User: The target is the UDP-N-acetylglucosamine transferase subunit ALG13 from Alphaproteobacteria.

Target sequence: MILLTVGTQLPFDRLVQIMDTIAPDLSETIFAQIGHGQYIPRNFEFCRMALPEELAEKFASASRIVSHAGTGSVLTARRYHKPIILFPRRASLGEHRNDHQLATCQQLDGAPGLSVAYDETELRDLLRTDLAAIATEPTSIGAGSKLGRGIANYIRRIDNDEH

Starting nanobody, numbered sequentially along the chain: EVQLLESGGGLVQPGGSLRLSCAASGFTVDDYLMSWVRQAPGKGPEWVSGIFAGSDNTYYARSVEGRFTISRDNSKNTLYLQMNSLRAEDTAVYYCAKNDEGLFVNDLDLYDHRGQGTLVTVSS

This is the structural model for those sequences.
């Protein structure tokens, strides 16, 4: 099962809609936490917000995570040793006030267990990749590892500069 | 710099009430998902309650639903937790936590920022 998560501060209907378009072509099911968005997916189950026990079950059972480029999603996927695909919000589309997520993705792309898709075509290609072919090292790069701490510190630094 | 400062903890008898406050600086509370997370002595952290950015949508753990109320005052940039009908099992350090992701998680290390905590002791 693929777990799709989006942030809750702003709608991310574009990502939900892209995943809904891709879903019929996948052999895996999708479960989505869609937050405040207006788009209602047709091809997978969803909730607005999961409580911690439900969320933990979804992360534990997931084969991989698809998410906006948020610190919480990256760190949580690493805690559960799951590969993650980031899809950044774009300021030009009104999805964020700036392109911080795009810059974050450009810095993080290629890190172990972390891939980035910048559009639907790239997201399709990554989702069709066999999980065993994705370079993942969950136990060596978890939230407490040197690399995991570096990613967390970088994301927090970017967020602080924007305030 | 982002800072969160919890206050209002103390010793209270079972069935009593307390109101916790979390004064925030360096960001606007209404722009983020805000949570209360507690950690009882010798136990792992437990998410208690959350409030959505820009709305009054509130969420509660089953263990506190109907007894606790989360709220915020945007004019004071402050988050609150009203705790009623307190029980001995509510004894914990209560943390205010900021999450820009929109995930309700138990582990405090998965939040962007959190305060130092305020101790609530419920004892007969």
């Amino acid at each position: 099962m693929i777990l799709l998560t989006v942030g809750t501060q702003l709608p991310f209907d574009r990502l939900v809609q892209i995943m809904d378009t891709i879903a019929p072509d996948l052999s895996e099911t999708i479960f989505a936490q869609i937050g405040h968005g207006q788009y209602i997916p047709r091809n997978f189950e969803f909730c607005r917000m999961a409580l911690p026990e439900e969320l933990a079950e979804k992360f534990a059972s997931a084969s991989r995570i698809v998410s906006h480029a948020g610190t919480g999603s990256v760190l949580t996927a690493r805690r559960y040793h799951k590969p993650i695909i980031l899809f950044p919000r774009r300021a030009s589309l009104g999805e964020h006030r700036n392109d911080h997520q795009l810059a974050t993705c450009q810095q993080l792309d290629g890190a172990p267990g972390l891939s980035v898709a910048y559009d639907e075509t790239e997201l399709r290609d990554l989702l069709r990749t066999d999980l065993a072919a994705i370079a993942t090292e969950p136990t060596s790069i978890g939230a407490g590892s040197k690399l995991g701490r570096g990613i967390a510190n970088y994301i927090r630094r970017i967020d602080n500069d924007e305030h | 710099e982002v800072q969160l400062l919890e206050s209002g903890g103390g010793l209270v008898q079972p069935g009593g009430s307390l109101r916790l406050s979390c004064a925030a600086s360096g960001f606007t509370v209404d722009d983020y998902l805000m949570s209360w997370v507690r950690q009882a002595p010798g136990k792992g952290p437990e998410w208690v309650s959350g409030i959505f950015a820009g709305s009054d949508n509130t969420y509660y753990a089953r263990s506190v639903e109907g007894r606790f109320t989360i709220s915020r005052d945007n004019s004071k940039n402050t988050l609150y937790l009203q705790m009623n009908s307190l029980r001995a099992e509510d004894t914990a350090v209560y943390y205010c936590a900021k999450n820009d992701e929109g995930l309700f998680v138990n582990d405090l290390d998965l939040y962007d920022h959190r305060g130092q905590g305020t101790l609530v002791t419920v004892s007969s």

Model: Every structure and effect described here comes from a computer model's assessment of the interface, not from measurement.

User: In which direction does H113N push binding?

Model: Nowhere much, by prediction. H113, in the binder's CDR3, only grazes target N160, and asparagine finds no steady partner. Elsewhere, binder D31 gains a salt bridge with target R97, while binder Y32 loses contact with target Q9. The starting design remains the reference.

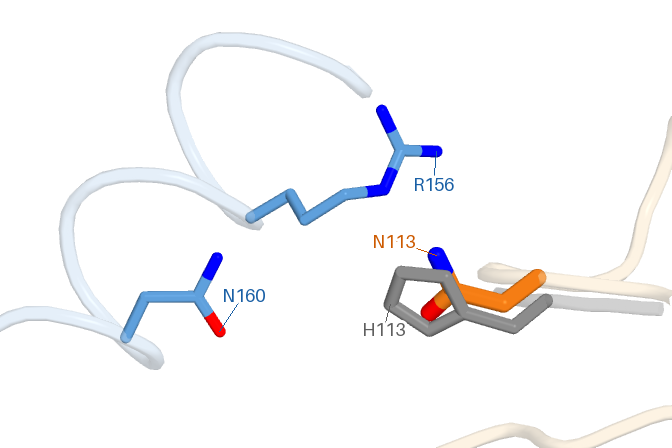
H113N near target R156 and N160, with the old side chain gray, the new one orange and target residues blue. Only one of the repeated predictions is pictured each time, with dashes for its possible hydrogen bonds; the description keeps to bonds found in a majority of the models.

User: Is F104Y an upgrade?

Model: No, it is a large predicted downgrade. F104, in CDR3, rests against target M49 and P52. The tyrosine candidate cannot be placed reliably, so its contacts are unknown, but the added hydroxyl may suit this nonpolar patch poorly.

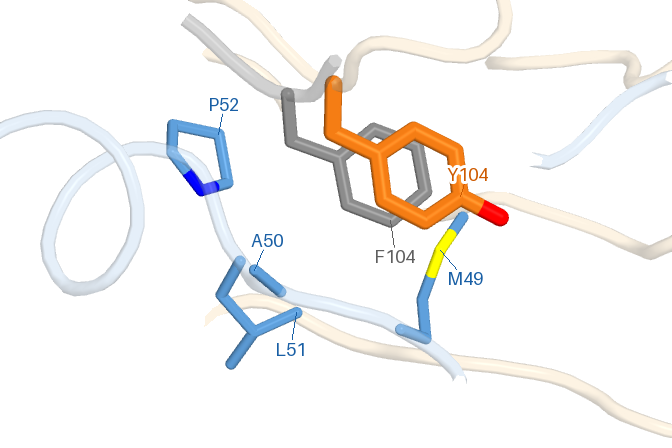
F104Y beside target M49, A50, L51 and P52.

User: What is the expected binding outcome of L110Y?

Model: Probably diminished binding. L110, in CDR3, makes a hydrophobic contact with target L75. With tyrosine the model settles on no clear arrangement; perhaps the larger, more polar ring cannot reproduce leucine's fit.

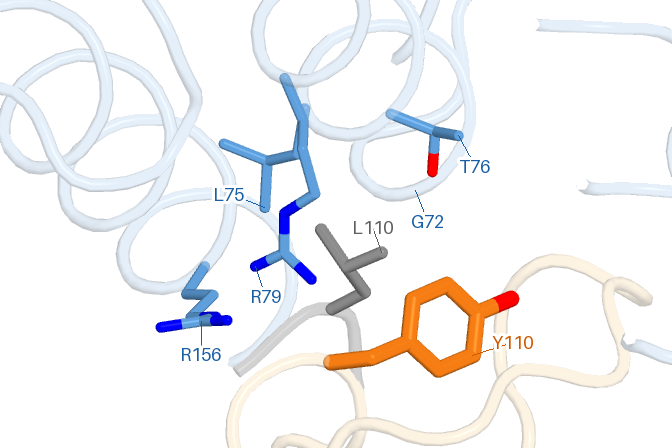
L110Y with target L75, T76 and R79 nearby.

User: Does the binder bind the target better with L110S?

Model: No, it is predicted to bind worse. This complex is also uncertain, but serine is plausibly too small and polar to cover target L75. Both results suggest a preference for a medium-sized hydrophobic side chain, and L110 stays.

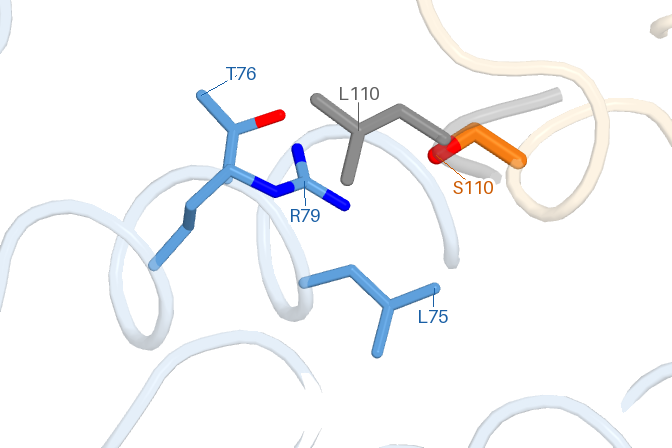
L110S beside target L75, T76 and R79.

User: In which direction does D31Q push binding?

Model: Predicted binding stays put. D31, in CDR1, brushes target Q9, whereas glutamine hydrogen-bonds to it through the backbone. Binder G102 gains a backbone bond with target T8, binder L103 meets target S73, and binder E101 trades a side-chain bond to target H68 for a backbone one. These shifts bring no net benefit, so the reference stands.

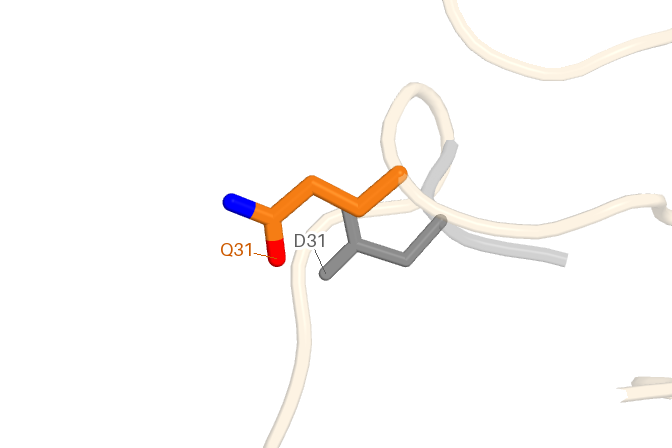
D31Q, with no target residue close enough to be drawn.

User: Is F104G an upgrade?

Model: No, the prediction is a steep downgrade. Glycine removes the side chain that covers target M49 and P52, and no dependable binding geometry emerges. Lost hydrophobic contact is a likely cause, and a floppier loop may contribute.

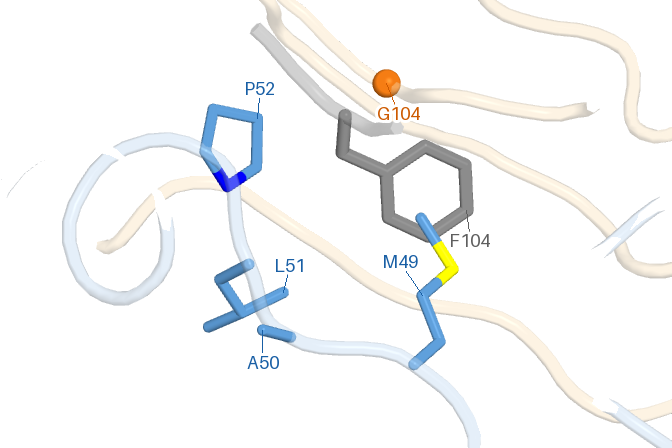
F104G beside target M49, A50, L51 and P52.

User: What is the expected binding outcome of D112T?

Model: Probably unchanged binding. D112, in CDR3, lies near another negative charge, target D159. Threonine removes that pairing and touches target T71, yet brings no advantage, which suggests that the repulsion costs little. D112 stays.

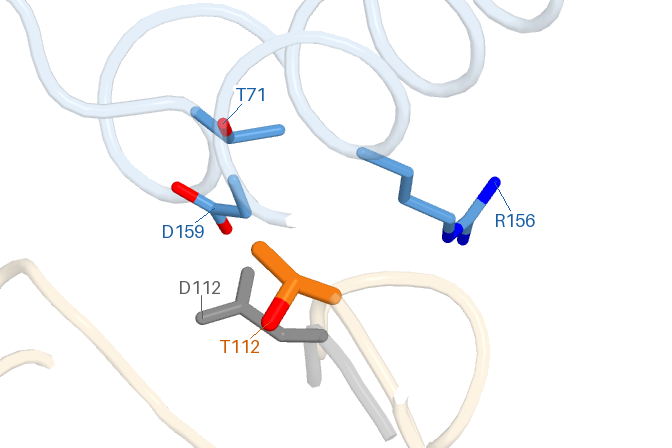
D112T near target T71, R156 and D159.

User: Does the binder bind the target better with F52E?

Model: Yes, better, as modelled. F52, in CDR2, lies against target H36 and M49. Glutamate keeps both contacts and adds a hydrogen bond to H36. Its methylene groups probably preserve the packing while its carboxylate gives the histidine a polar partner. This candidate becomes the reference.

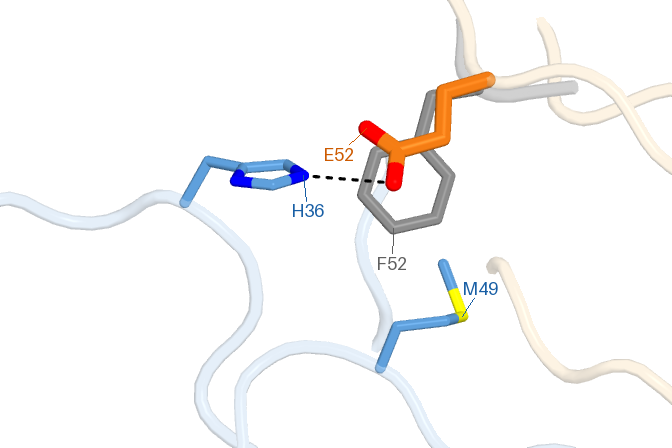
F52E beside target H36 and M49.

User: In which direction does E101D push binding?

Model: Upward, by prediction. In the current reference, E101 of CDR3 sits against target H68 and G70 and hydrogen-bonds to the backbone of target G72. Aspartate keeps these contacts, packs against G72, bonds to both the side chain and backbone of target S73, and pairs backbones with target T8.

The backbones of binder L33 and D100 also bond to target Q9, and binder L103 reaches target G72. Being one methylene shorter may let the acid nestle against this glycine-rich stretch and draw its neighbors closer. E101D joins F52E in the reference.

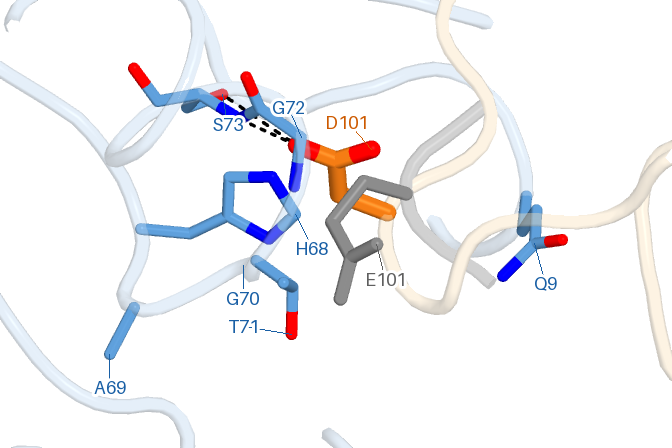
E101D among target Q9, H68, G70, G72 and S73.

User: Is H113Y an upgrade?

Model: No, more of a predicted sidegrade. Binder H113 now leans on target D159, while tyrosine instead hydrogen-bonds to target N160. Binder Y111 gains a backbone bond to target R156, and binder D31 loses its salt bridge with target R97. Position 113 appears tolerant, and histidine stays.

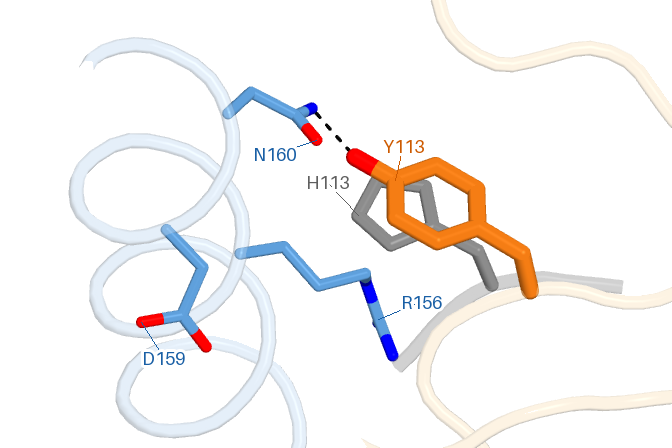
H113Y near target R156, D159 and N160.

User: What is the expected binding outcome of G26A?

Model: Probably no change. The backbone of G26, in CDR1, hydrogen-bonds to target H163. Alanine holds no lasting contact, while binder L110 picks up one with target R79. A bond to the target's last residue, which may be mobile, seems dispensable. The reference is unchanged.

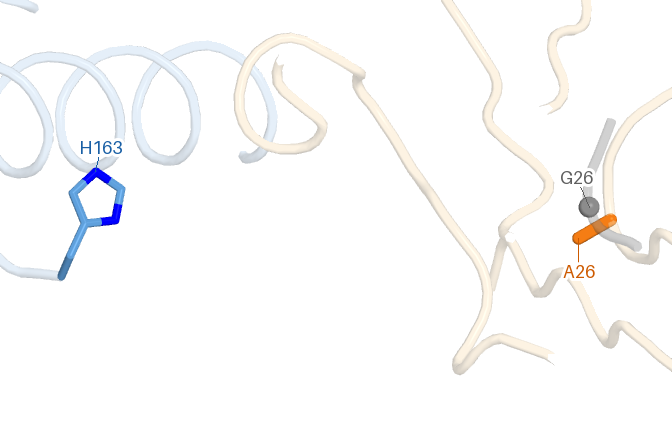
G26A near target H163.

User: Does the binder bind the target better with V105T?

Model: No, it is expected to bind worse. V105, in CDR3, lightly touches target P52, L55 and T76; threonine skims only P52. Three other contacts disappear: binder L33 with target Q9, binder D101 with target T8, and binder L103 with target G72. Swapping a methyl for a hydroxyl may disturb how the loop sits, and valine stays.

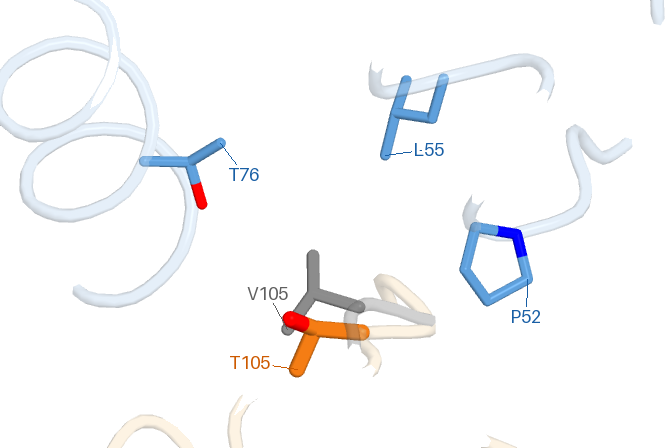
V105T near target P52, L55 and T76.

User: In which direction does F104L push binding?

Model: Upward, in the model. Leucine covers target M49, L51 and P52, just as phenylalanine does in the reference. Meanwhile, binder D107 and L110 settle against target R79, and binder D112 against target T71. Given the tyrosine and glycine results, the patch seems to need nonpolar bulk, with the more compact leucine perhaps letting CDR3 sit closer. F104L is carried forward.

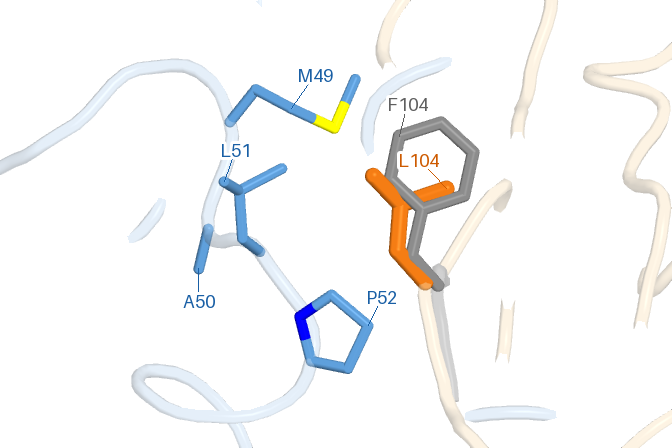
F104L beside target M49, A50, L51 and P52.

User: Is D101T an upgrade?

Model: No, it is a major predicted downgrade. Threonine touches target G70, T71 and G72 but loses aspartate's hydrogen bonds to target T8, H68, G72 and S73. Binder G102 switches its backbone bond from target T8 to Q33, and binder L33 and L110 lose their respective links to target Q9 and R79. The site apparently needs a carboxylate, which can accept more hydrogen bonds than a lone hydroxyl. D101 stays.

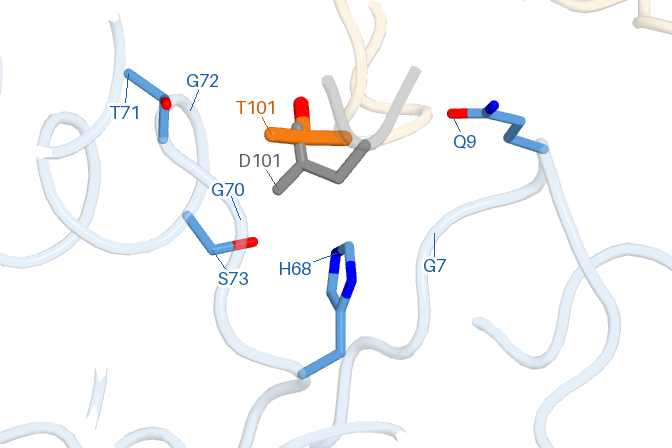
D101T among target H68, G70, T71, G72 and S73.

User: What is the expected binding outcome of L103S?

Model: Probably weaker binding. L103, in CDR3, fits against target L55 and G72, whereas serine scarcely reaches L55. Binder D107 also stops packing against target R79, although binder A53 and H113 gain contacts with target Q9 and R156, respectively. The lost hydrophobic bulk likely outweighs those gains, so leucine stays.

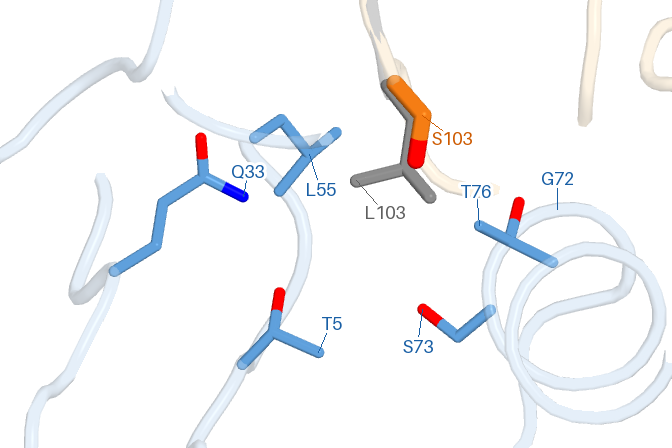
L103S with target L55, G72 and S73 nearby.

User: Which candidate is best overall?

Model: F52E/E101D/F104L, which has a confidently modelled interface and is predicted to bind far better than the start.

Its sequence: EVQLLESGGGLVQPGGSLRLSCAASGFTVDDYLMSWVRQAPGKGPEWVSGIEAGSDNTYYARSVEGRFTISRDNSKNTLYLQMNSLRAEDTAVYYCAKNDDGLLVNDLDLYDHRGQGTLVTVSS

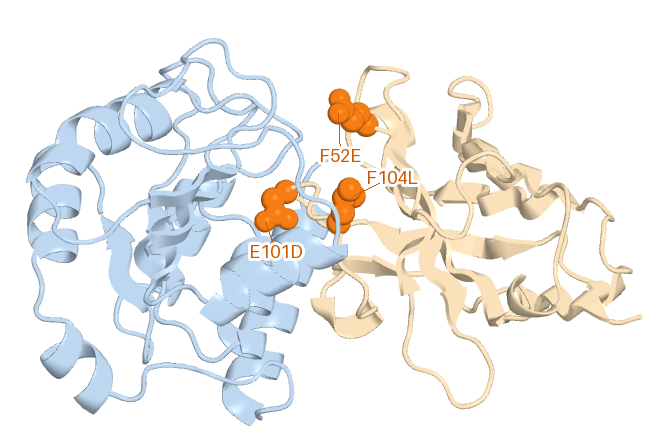
The whole complex, with the target pale blue, the binder pale orange and the F52E/E101D/F104L side chains as orange spheres.

User: What does this target want from a binder?

Model: The predictions favor a CDR3 that combines a polar anchor with aliphatic packing. Binder position 101 does best with a short acid, hydrogen-bonding to target H68, G72 and S73. Leucine is favored at 103 against target L55, at 104 against target M49, L51 and P52, and at 110 against target L75, T76 and R79. In CDR2, glutamate at 52 suits target H36.

Binder W47 and Y59 also cover the target's patch around L51, and binder D107 forms a salt bridge with target R79, though no candidate tests these positions. The substitutions tried at binder positions 26, 31, 112 and 113 matter little.

The predictions argue most strongly against threonine at binder position 101 and tyrosine or glycine at 104, and also against serine at 103, threonine at 105, and serine or tyrosine at 110.